Engineer: The target is a bacterial protein containing a ferritin/DPS domain, and the binder is a nanobody.

Target sequence: MENDGNFSDISKHQCLRDDNRESISPEQMLAELRADNRELTRCLRLTHVACEKHNDVATASSIENWIDETERRTWFLSETVRDL

Starting nanobody: QVQLQESGGGLVQAGGSLRLSCAVSGIISNLYAMYWYRQAPGKQRELVAIITSYGSTNYADSAKGRFTISRDNTKNTVYLQMDNLKPEDTAVYYCNADLGYSEYWGQGTQVTVSS

The two are predicted to dock like this:
Amino acid sequence: MENDGNFSDISKHQCLRDDNRESISPEQMLAELRADNRELTRCLRLTHVACEKHNDVATASSIENWIDETERRTWFLSETVRDL
Amino acid sequence: QVQLQESGGGLVQAGGSLRLSCAVSGIISNLYAMYWYRQAPGKQRELVAIITSYGSTNYADSAKGRFTISRDNTKNTVYLQMDNLKPEDTAVYYCNADLGYSEYWGQGTQVTVSS
């Protein structure tokens, strides 16, 4: 589910961090990606509240799918770090 | 404030079944991801299962085919049905609610599987 919608822009401006990766181990890099993904989930939940307040059912449904995707990615990243 | 309380643990023979419950209070109106973790003596805590905010599930390889996570939103309760239990499933089982900005943990329930 990839698109250029407002939610992607919100995520890039508010929920992503700028990070120096030159000295980061693979384990640290995966932990930071997990944290970024959890922050994206948080931002999507805030946007979902706004969509429900305005009765925008179609957008709310799309955000629900995106929340589930980010939660599954957090699971995957957690398992990958454990296996290192 | 958010509180999680696990129940349903106990002693069971290998091959048996248990259903763990995690009762959640204090979360208002939002759905959230729920996890089960376990920690055996002398080992690191490991992920067992997830149910996402909107119902997707995943399992650790050690649990697939034997464990089922589910949620009853009307009771604010998450379950872990554990079938065909093995001695290696012996651990303290914890539920965890992940709201993104905050995580909440229960105190754990002991599961002991005898051979």

Where does it sit?

Analyst: On a helical surface where the target's charged R38, R45, E64, D68, E71 and R72 lie alongside I67 and W75. Numbering is sequential along each chain and follows no antibody scheme. All structures and outcomes here are computed predictions, untested by experiment.

Engineer: The binder's T52, in CDR2, hydrogen-bonds to the target's D68 and rests against E71. What does T52R do to the interaction?

Analyst: It is predicted to loosen it, and the mutant has no reliable placement. Despite the nearby acids, arginine may be too long, or repelled by the target's R72.

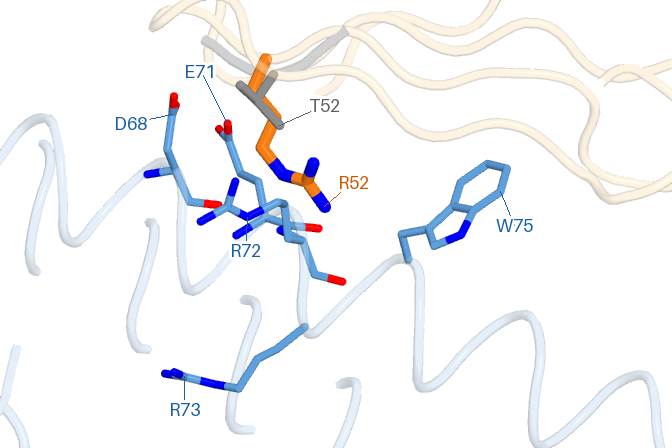
T52R overlaid on the starting pose near D68, E71 and R72, with the old side chain gray, the new one orange and target residues blue. Each close-up shows one of several predicted models, with close polar atoms joined by dashes; some don't hold up in repeat predictions, and the text doesn't count them.

Engineer: The binder's N58, in CDR2, lies against the target's W75. Would you keep N58M or drop it?

Analyst: Either way; predicted binding doesn't shift. Methionine touches R72 as well as W75, but the binder's Y54 stops packing on D68, perhaps offsetting that. The starting design remains the current lead.

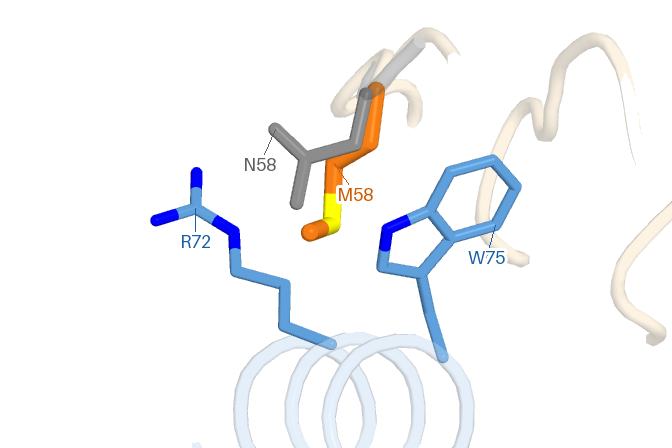
N58M beside the target's R72 and W75.

Engineer: The binder's Y32, in CDR1, only grazes the target's R45 and E71. With Y32L, would binding get stronger?

Analyst: No, it is expected to weaken, with no convincing pose. Such light contacts don't explain that; the ring may support the loop's shape.

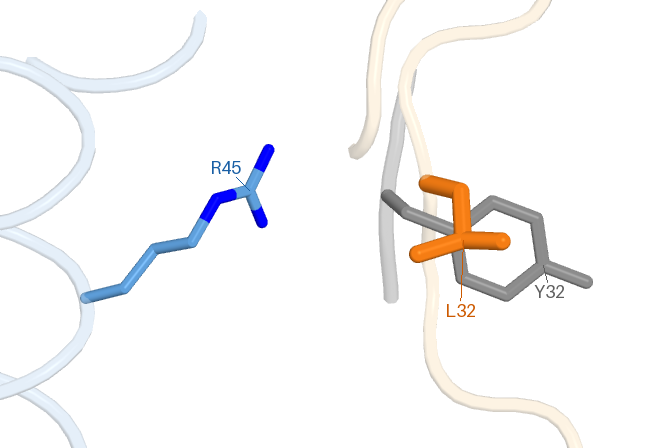
Y32L near the target's R45.

Engineer: Next door, L31 hydrogen-bonds to the target's R45 through its backbone. What does L31Q do?

Analyst: It loosens the modelled interaction and leaves the placement uncertain. Glutamine offers the same backbone groups, so the cause is unclear.

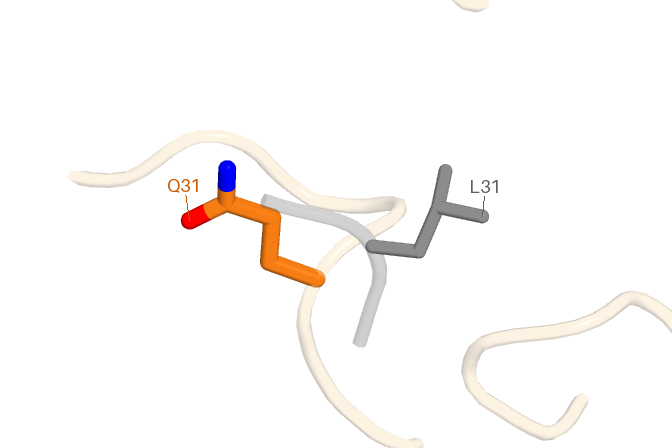
L31Q, with no target residue close enough to draw.

Engineer: The binder's A33, in CDR1, sits against the target's E71. Keep A33Y or drop it?

Analyst: Drop it; predicted binding suffers and no dependable pose emerges. A tyrosine ring probably cannot fit where a methyl group faces the helix.

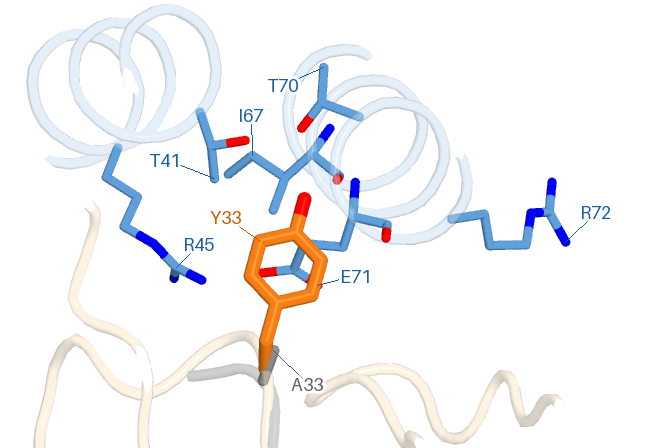
A33Y overlaid on the starting pose near the target's R45, I67 and E71.

Engineer: The binder's Y54, in CDR2, packs against the target's E64, I67 and D68, with a backbone hydrogen bond to D68. Would Y54D strengthen binding?

Analyst: No, it is predicted to weaken, and the mutant finds no clear pose. Aspartate removes the ring's broad surface and likely adds repulsion from E64 and D68.

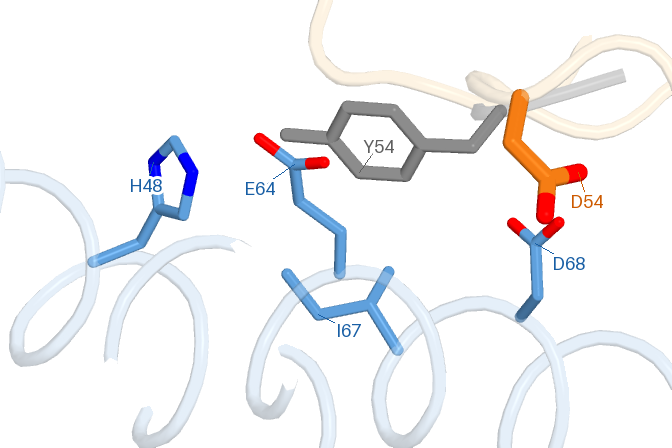
Y54D overlaid on the starting pose near the target's H48, E64, I67 and D68.

Engineer: Back to L31 and its backbone bond to the target's R45. What does L31I do?

Analyst: The computed interaction loosens, again without a trustworthy placement. Branching next to the backbone might strain the loop, though the contacts don't say.

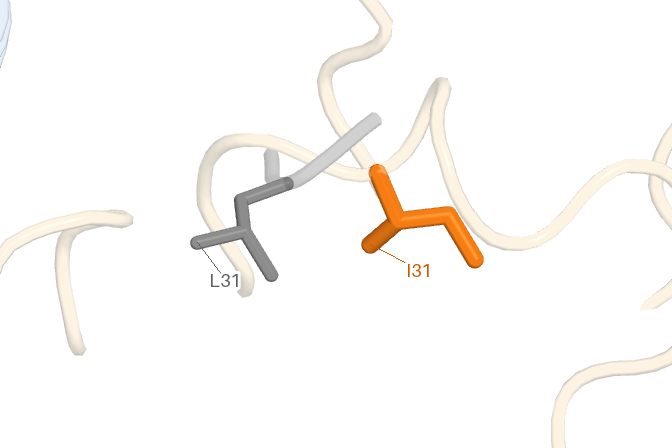
L31I overlaid on the starting pose, with no target residue close enough to draw.

Engineer: And L31S, at that same backbone contact: keep it or drop it?

Analyst: Keep it; predicted binding improves, making this the current lead. The backbone bond to R45 persists, so the contacts don't explain the gain. A small side chain may let the loop settle more easily than leucine, isoleucine or glutamine does.

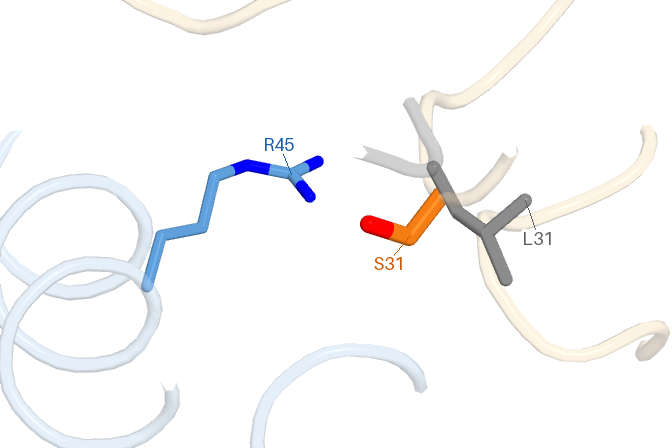
L31S beside the target's R45.

Engineer: In this lead, T52 hydrogen-bonds to the target's D68 and touches both D68 and E71. Would T52F make binding stronger?

Analyst: Yes, stronger binding is predicted, and L31S/T52F becomes the current lead. Phenylalanine gives up the hydrogen bond but spans D68, E71 and R72, plausibly lying on their carbon stems. The binder's S56 gains a backbone bond to D68, while Y54 loses its packing there.

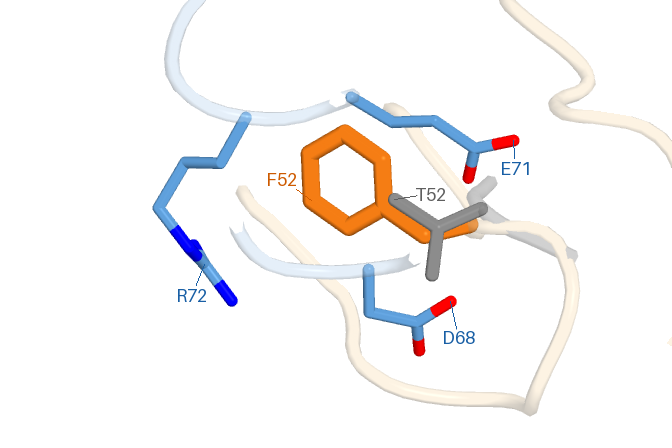
T52F against the target's D68, E71 and R72.

Engineer: A33 now just brushes the target's E71. What does A33S do?

Analyst: Nothing notable; the predicted interaction holds. Serine brushes E71 too, and the binder's S56 adds packing on D68. Serine is probably small enough to fit, but the lead keeps alanine.

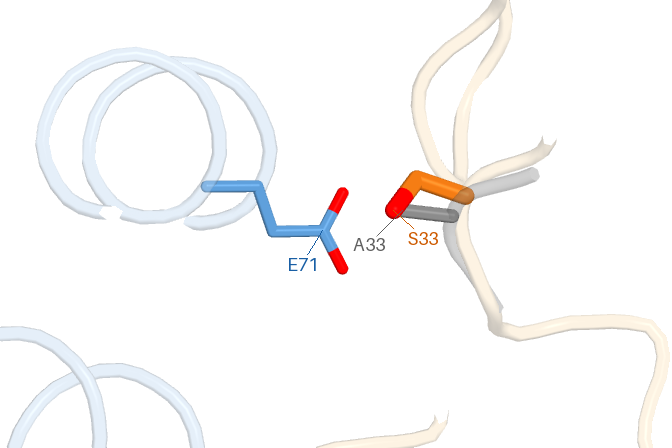
A33S near the target's E71.

Engineer: F52 covers the target's D68, E71 and R72. Keep F52Y or drop it?

Analyst: Either way; modelled binding stays level, so phenylalanine remains. Tyrosine covers the same residues, although a hydrogen bond from the binder's S31 to R45 goes. The ring seems to matter more than the hydroxyl.

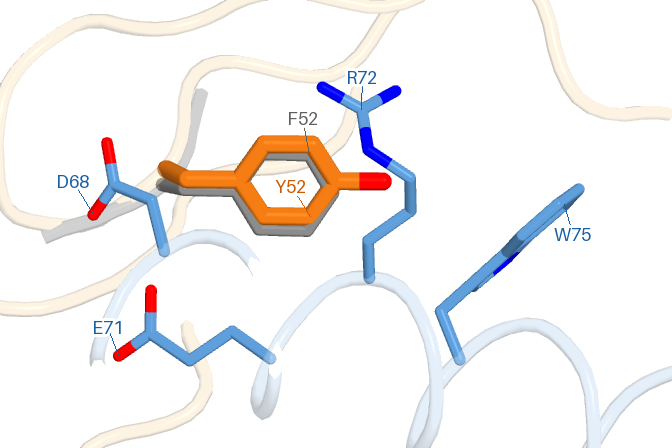
F52Y near the target's D68, E71, R72 and W75.

Engineer: If F52L replaced that ring over D68, E71 and R72, would binding get stronger?

Analyst: No, it is predicted to weaken sharply. Leucine reaches the same residues and loses the same S31 bond as tyrosine, so contacts alone don't explain the drop. A flat ring may fit this surface better than a branched chain.

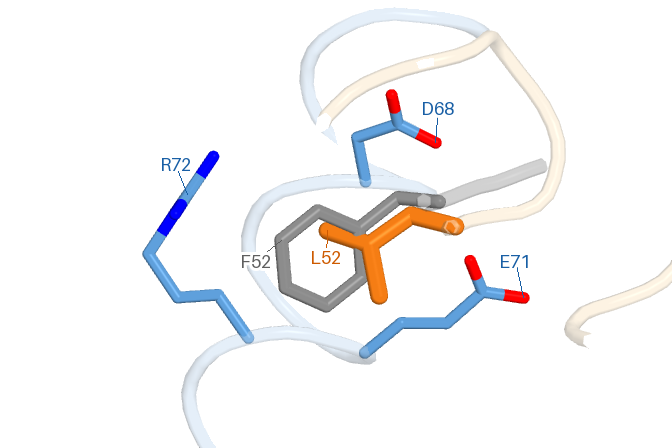
F52L against the target's D68, E71 and R72.

Engineer: Y54 still lies on the target's E64 and I67, its backbone bonded to D68. What does Y54N do?

Analyst: It greatly loosens the predicted interaction, leaving no credible pose. Asparagine is neutral, which suggests that losing the ring hurts even without aspartate's charge.

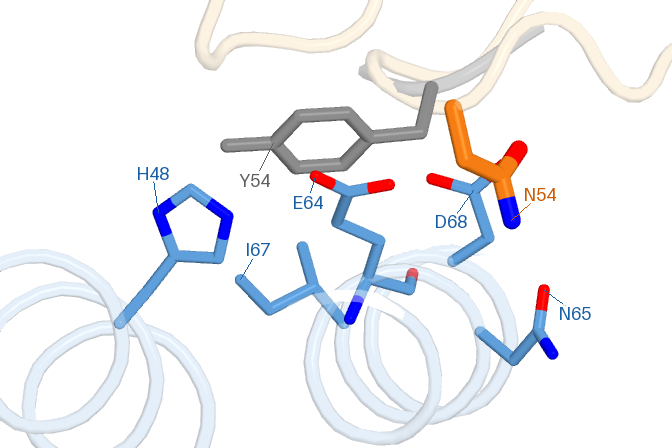
Y54N overlaid on the lead's pose near the target's H48, E64, I67 and D68.

Engineer: The binder's D98, in CDR3, forms a salt bridge with the target's R38. Keep D98G or drop it?

Analyst: Drop it; computed binding suffers. Glycine hardly reaches R38, and the binder shifts. It picks up contacts, including F52 on W75, but F52's packing on D68 and the backbone bonds from S53 and Y54 to D68 disappear. The salt bridge probably anchors the orientation.

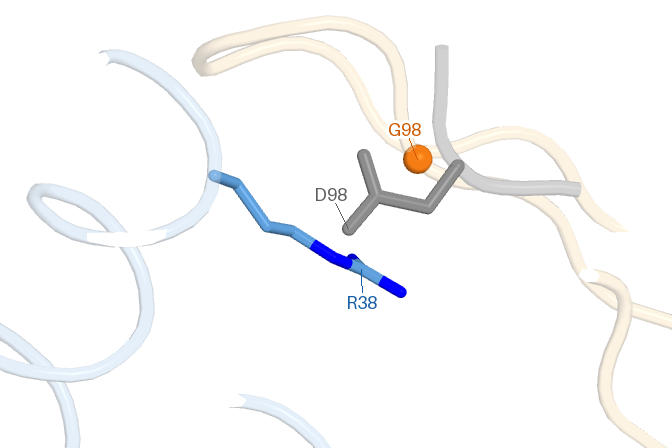
D98G near the target's R38, with the previous binder overlaid on the new pose.

Engineer: The binder's T57, in CDR2, makes only glancing contact with the target's R72. Would T57L strengthen binding?

Analyst: Yes, it is expected to, and L31S/T52F/T57L becomes the current lead. L57's backbone hydrogen-bonds to R72 and S56 packs on D68, though S31 loses a hydrogen bond to R45. Leucine likely acts indirectly, by adjusting the loop.

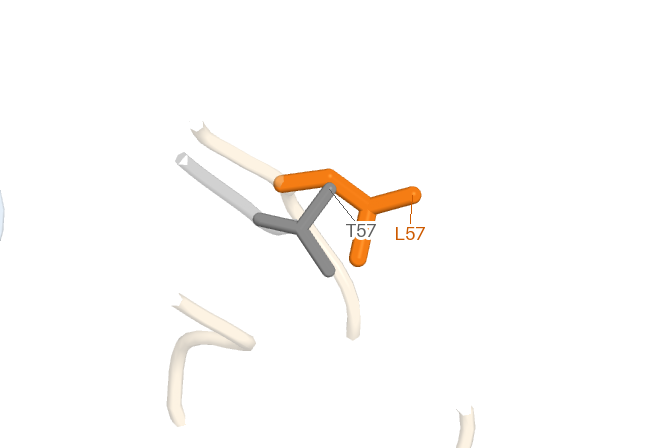
T57L, with no target residue close enough to draw.

Engineer: F52 still spans the target's D68, E71 and R72. What does F52V do?

Analyst: The modelled interaction becomes much looser. Valine misses R72, and the binder's G55 and S56 lose hydrogen bonds to D68, despite new packing by A33, Y54 and Y101. The ring may help hold CDR2 in position.

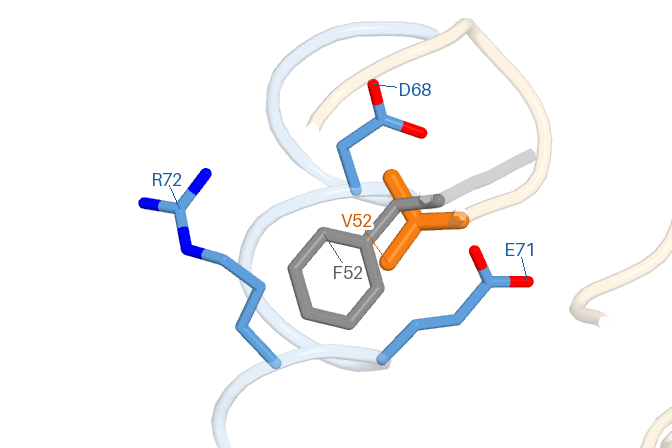
F52V near the target's D68, E71 and R72.

Engineer: A33 only skims the target's E71 in this lead too. Keep A33S here or drop it?

Analyst: Either way; predicted binding doesn't move, and alanine stays. Serine also skims E71, and S31 regains its bond to R45 without evident benefit. Either small residue seems to fit.

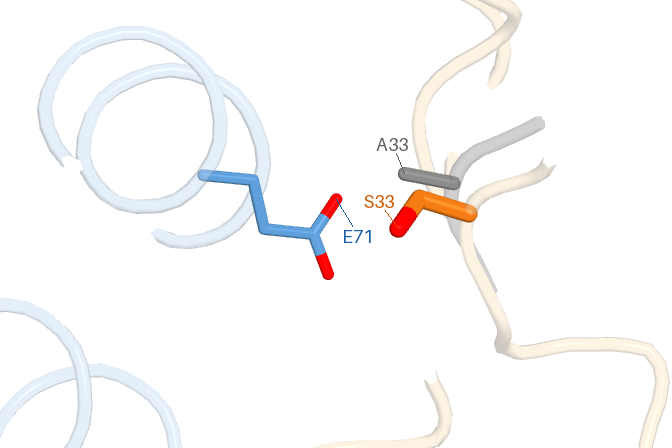
A33S in the newer lead, near the target's E71.

Engineer: With F52I in place of the ring on D68, E71 and R72, would binding get stronger?

Analyst: No, the prediction is far weaker. Isoleucine touches all three, and the binder's L47 reaches the target's S78, but S53, G55 and S56 lose their backbone bonds to D68. Hydrophobicity alone apparently cannot replace the ring's shape.

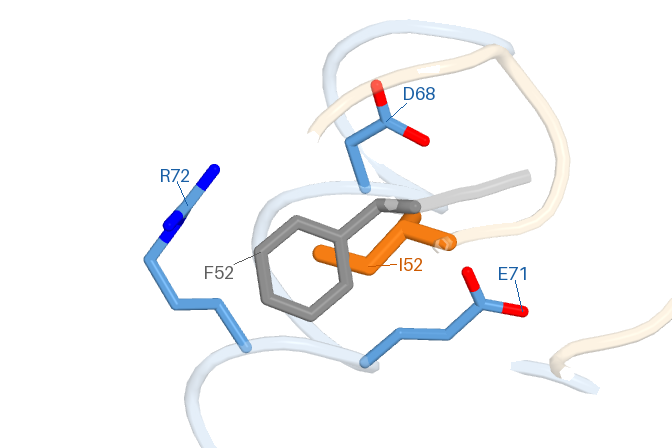
F52I against the target's D68, E71 and R72.

Engineer: What does F52H do at that same contact with D68, E71 and R72?

Analyst: It loosens the predicted interaction, though less severely than the branched substitutions. Histidine keeps E71 and R72 but loses D68. Its smaller, more polar ring seems only a partial substitute.

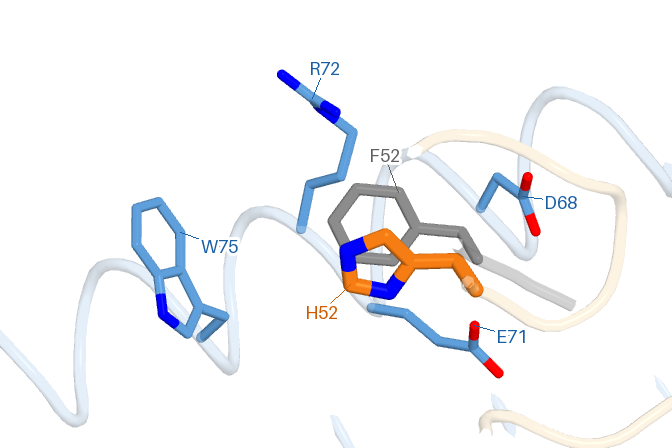
F52H near the target's D68, E71, R72 and W75.

Engineer: Which design comes out best overall?

Analyst: L31S/T52F/T57L. It is predicted to bind far better than the start, with moderate confidence in its interface.

Final nanobody: QVQLQESGGGLVQAGGSLRLSCAVSGIISNSYAMYWYRQAPGKQRELVAIIFSYGSLNYADSAKGRFTISRDNTKNTVYLQMDNLKPEDTAVYYCNADLGYSEYWGQGTQVTVSS

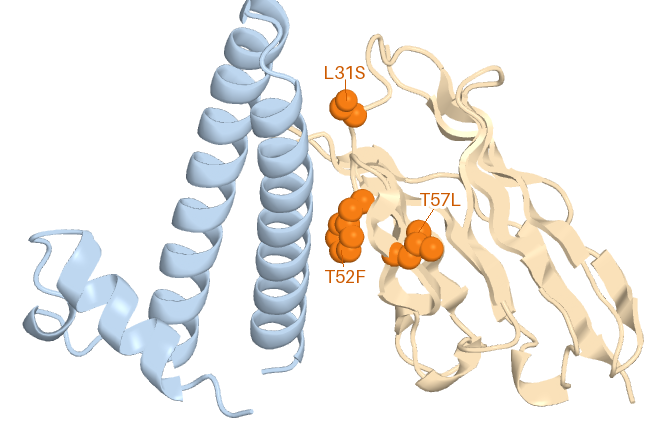
The final complex, with the target pale blue, the binder pale orange and the side chains at L31S, T52F and T57L as orange spheres.

Engineer: So what does this target want from a binder?

Analyst: The predictions favor an interface built around CDR2. Binder position 52 wants phenylalanine or tyrosine across the target's D68, E71 and R72, and position 54 does best with its tyrosine, against H48, E64 and I67. Backbone groups from 53 through 56 bond to D68, S53 also bonds to R45 and E71, and leucine at 57 favors a backbone bond to R72.

Beyond that loop, they favor serine at binder position 31, tyrosine at 32, alanine or serine at 33, and an aspartate at 98 paired with the target's R38. The binder's Y35, L47 and I50 cover W75, though no mutant tests them. They disfavor arginine, histidine or branched aliphatic residues at 52, small polar residues at 54, glutamine or isoleucine at 31, leucine at 32, a bulky ring at 33, and removing the salt bridge to R38.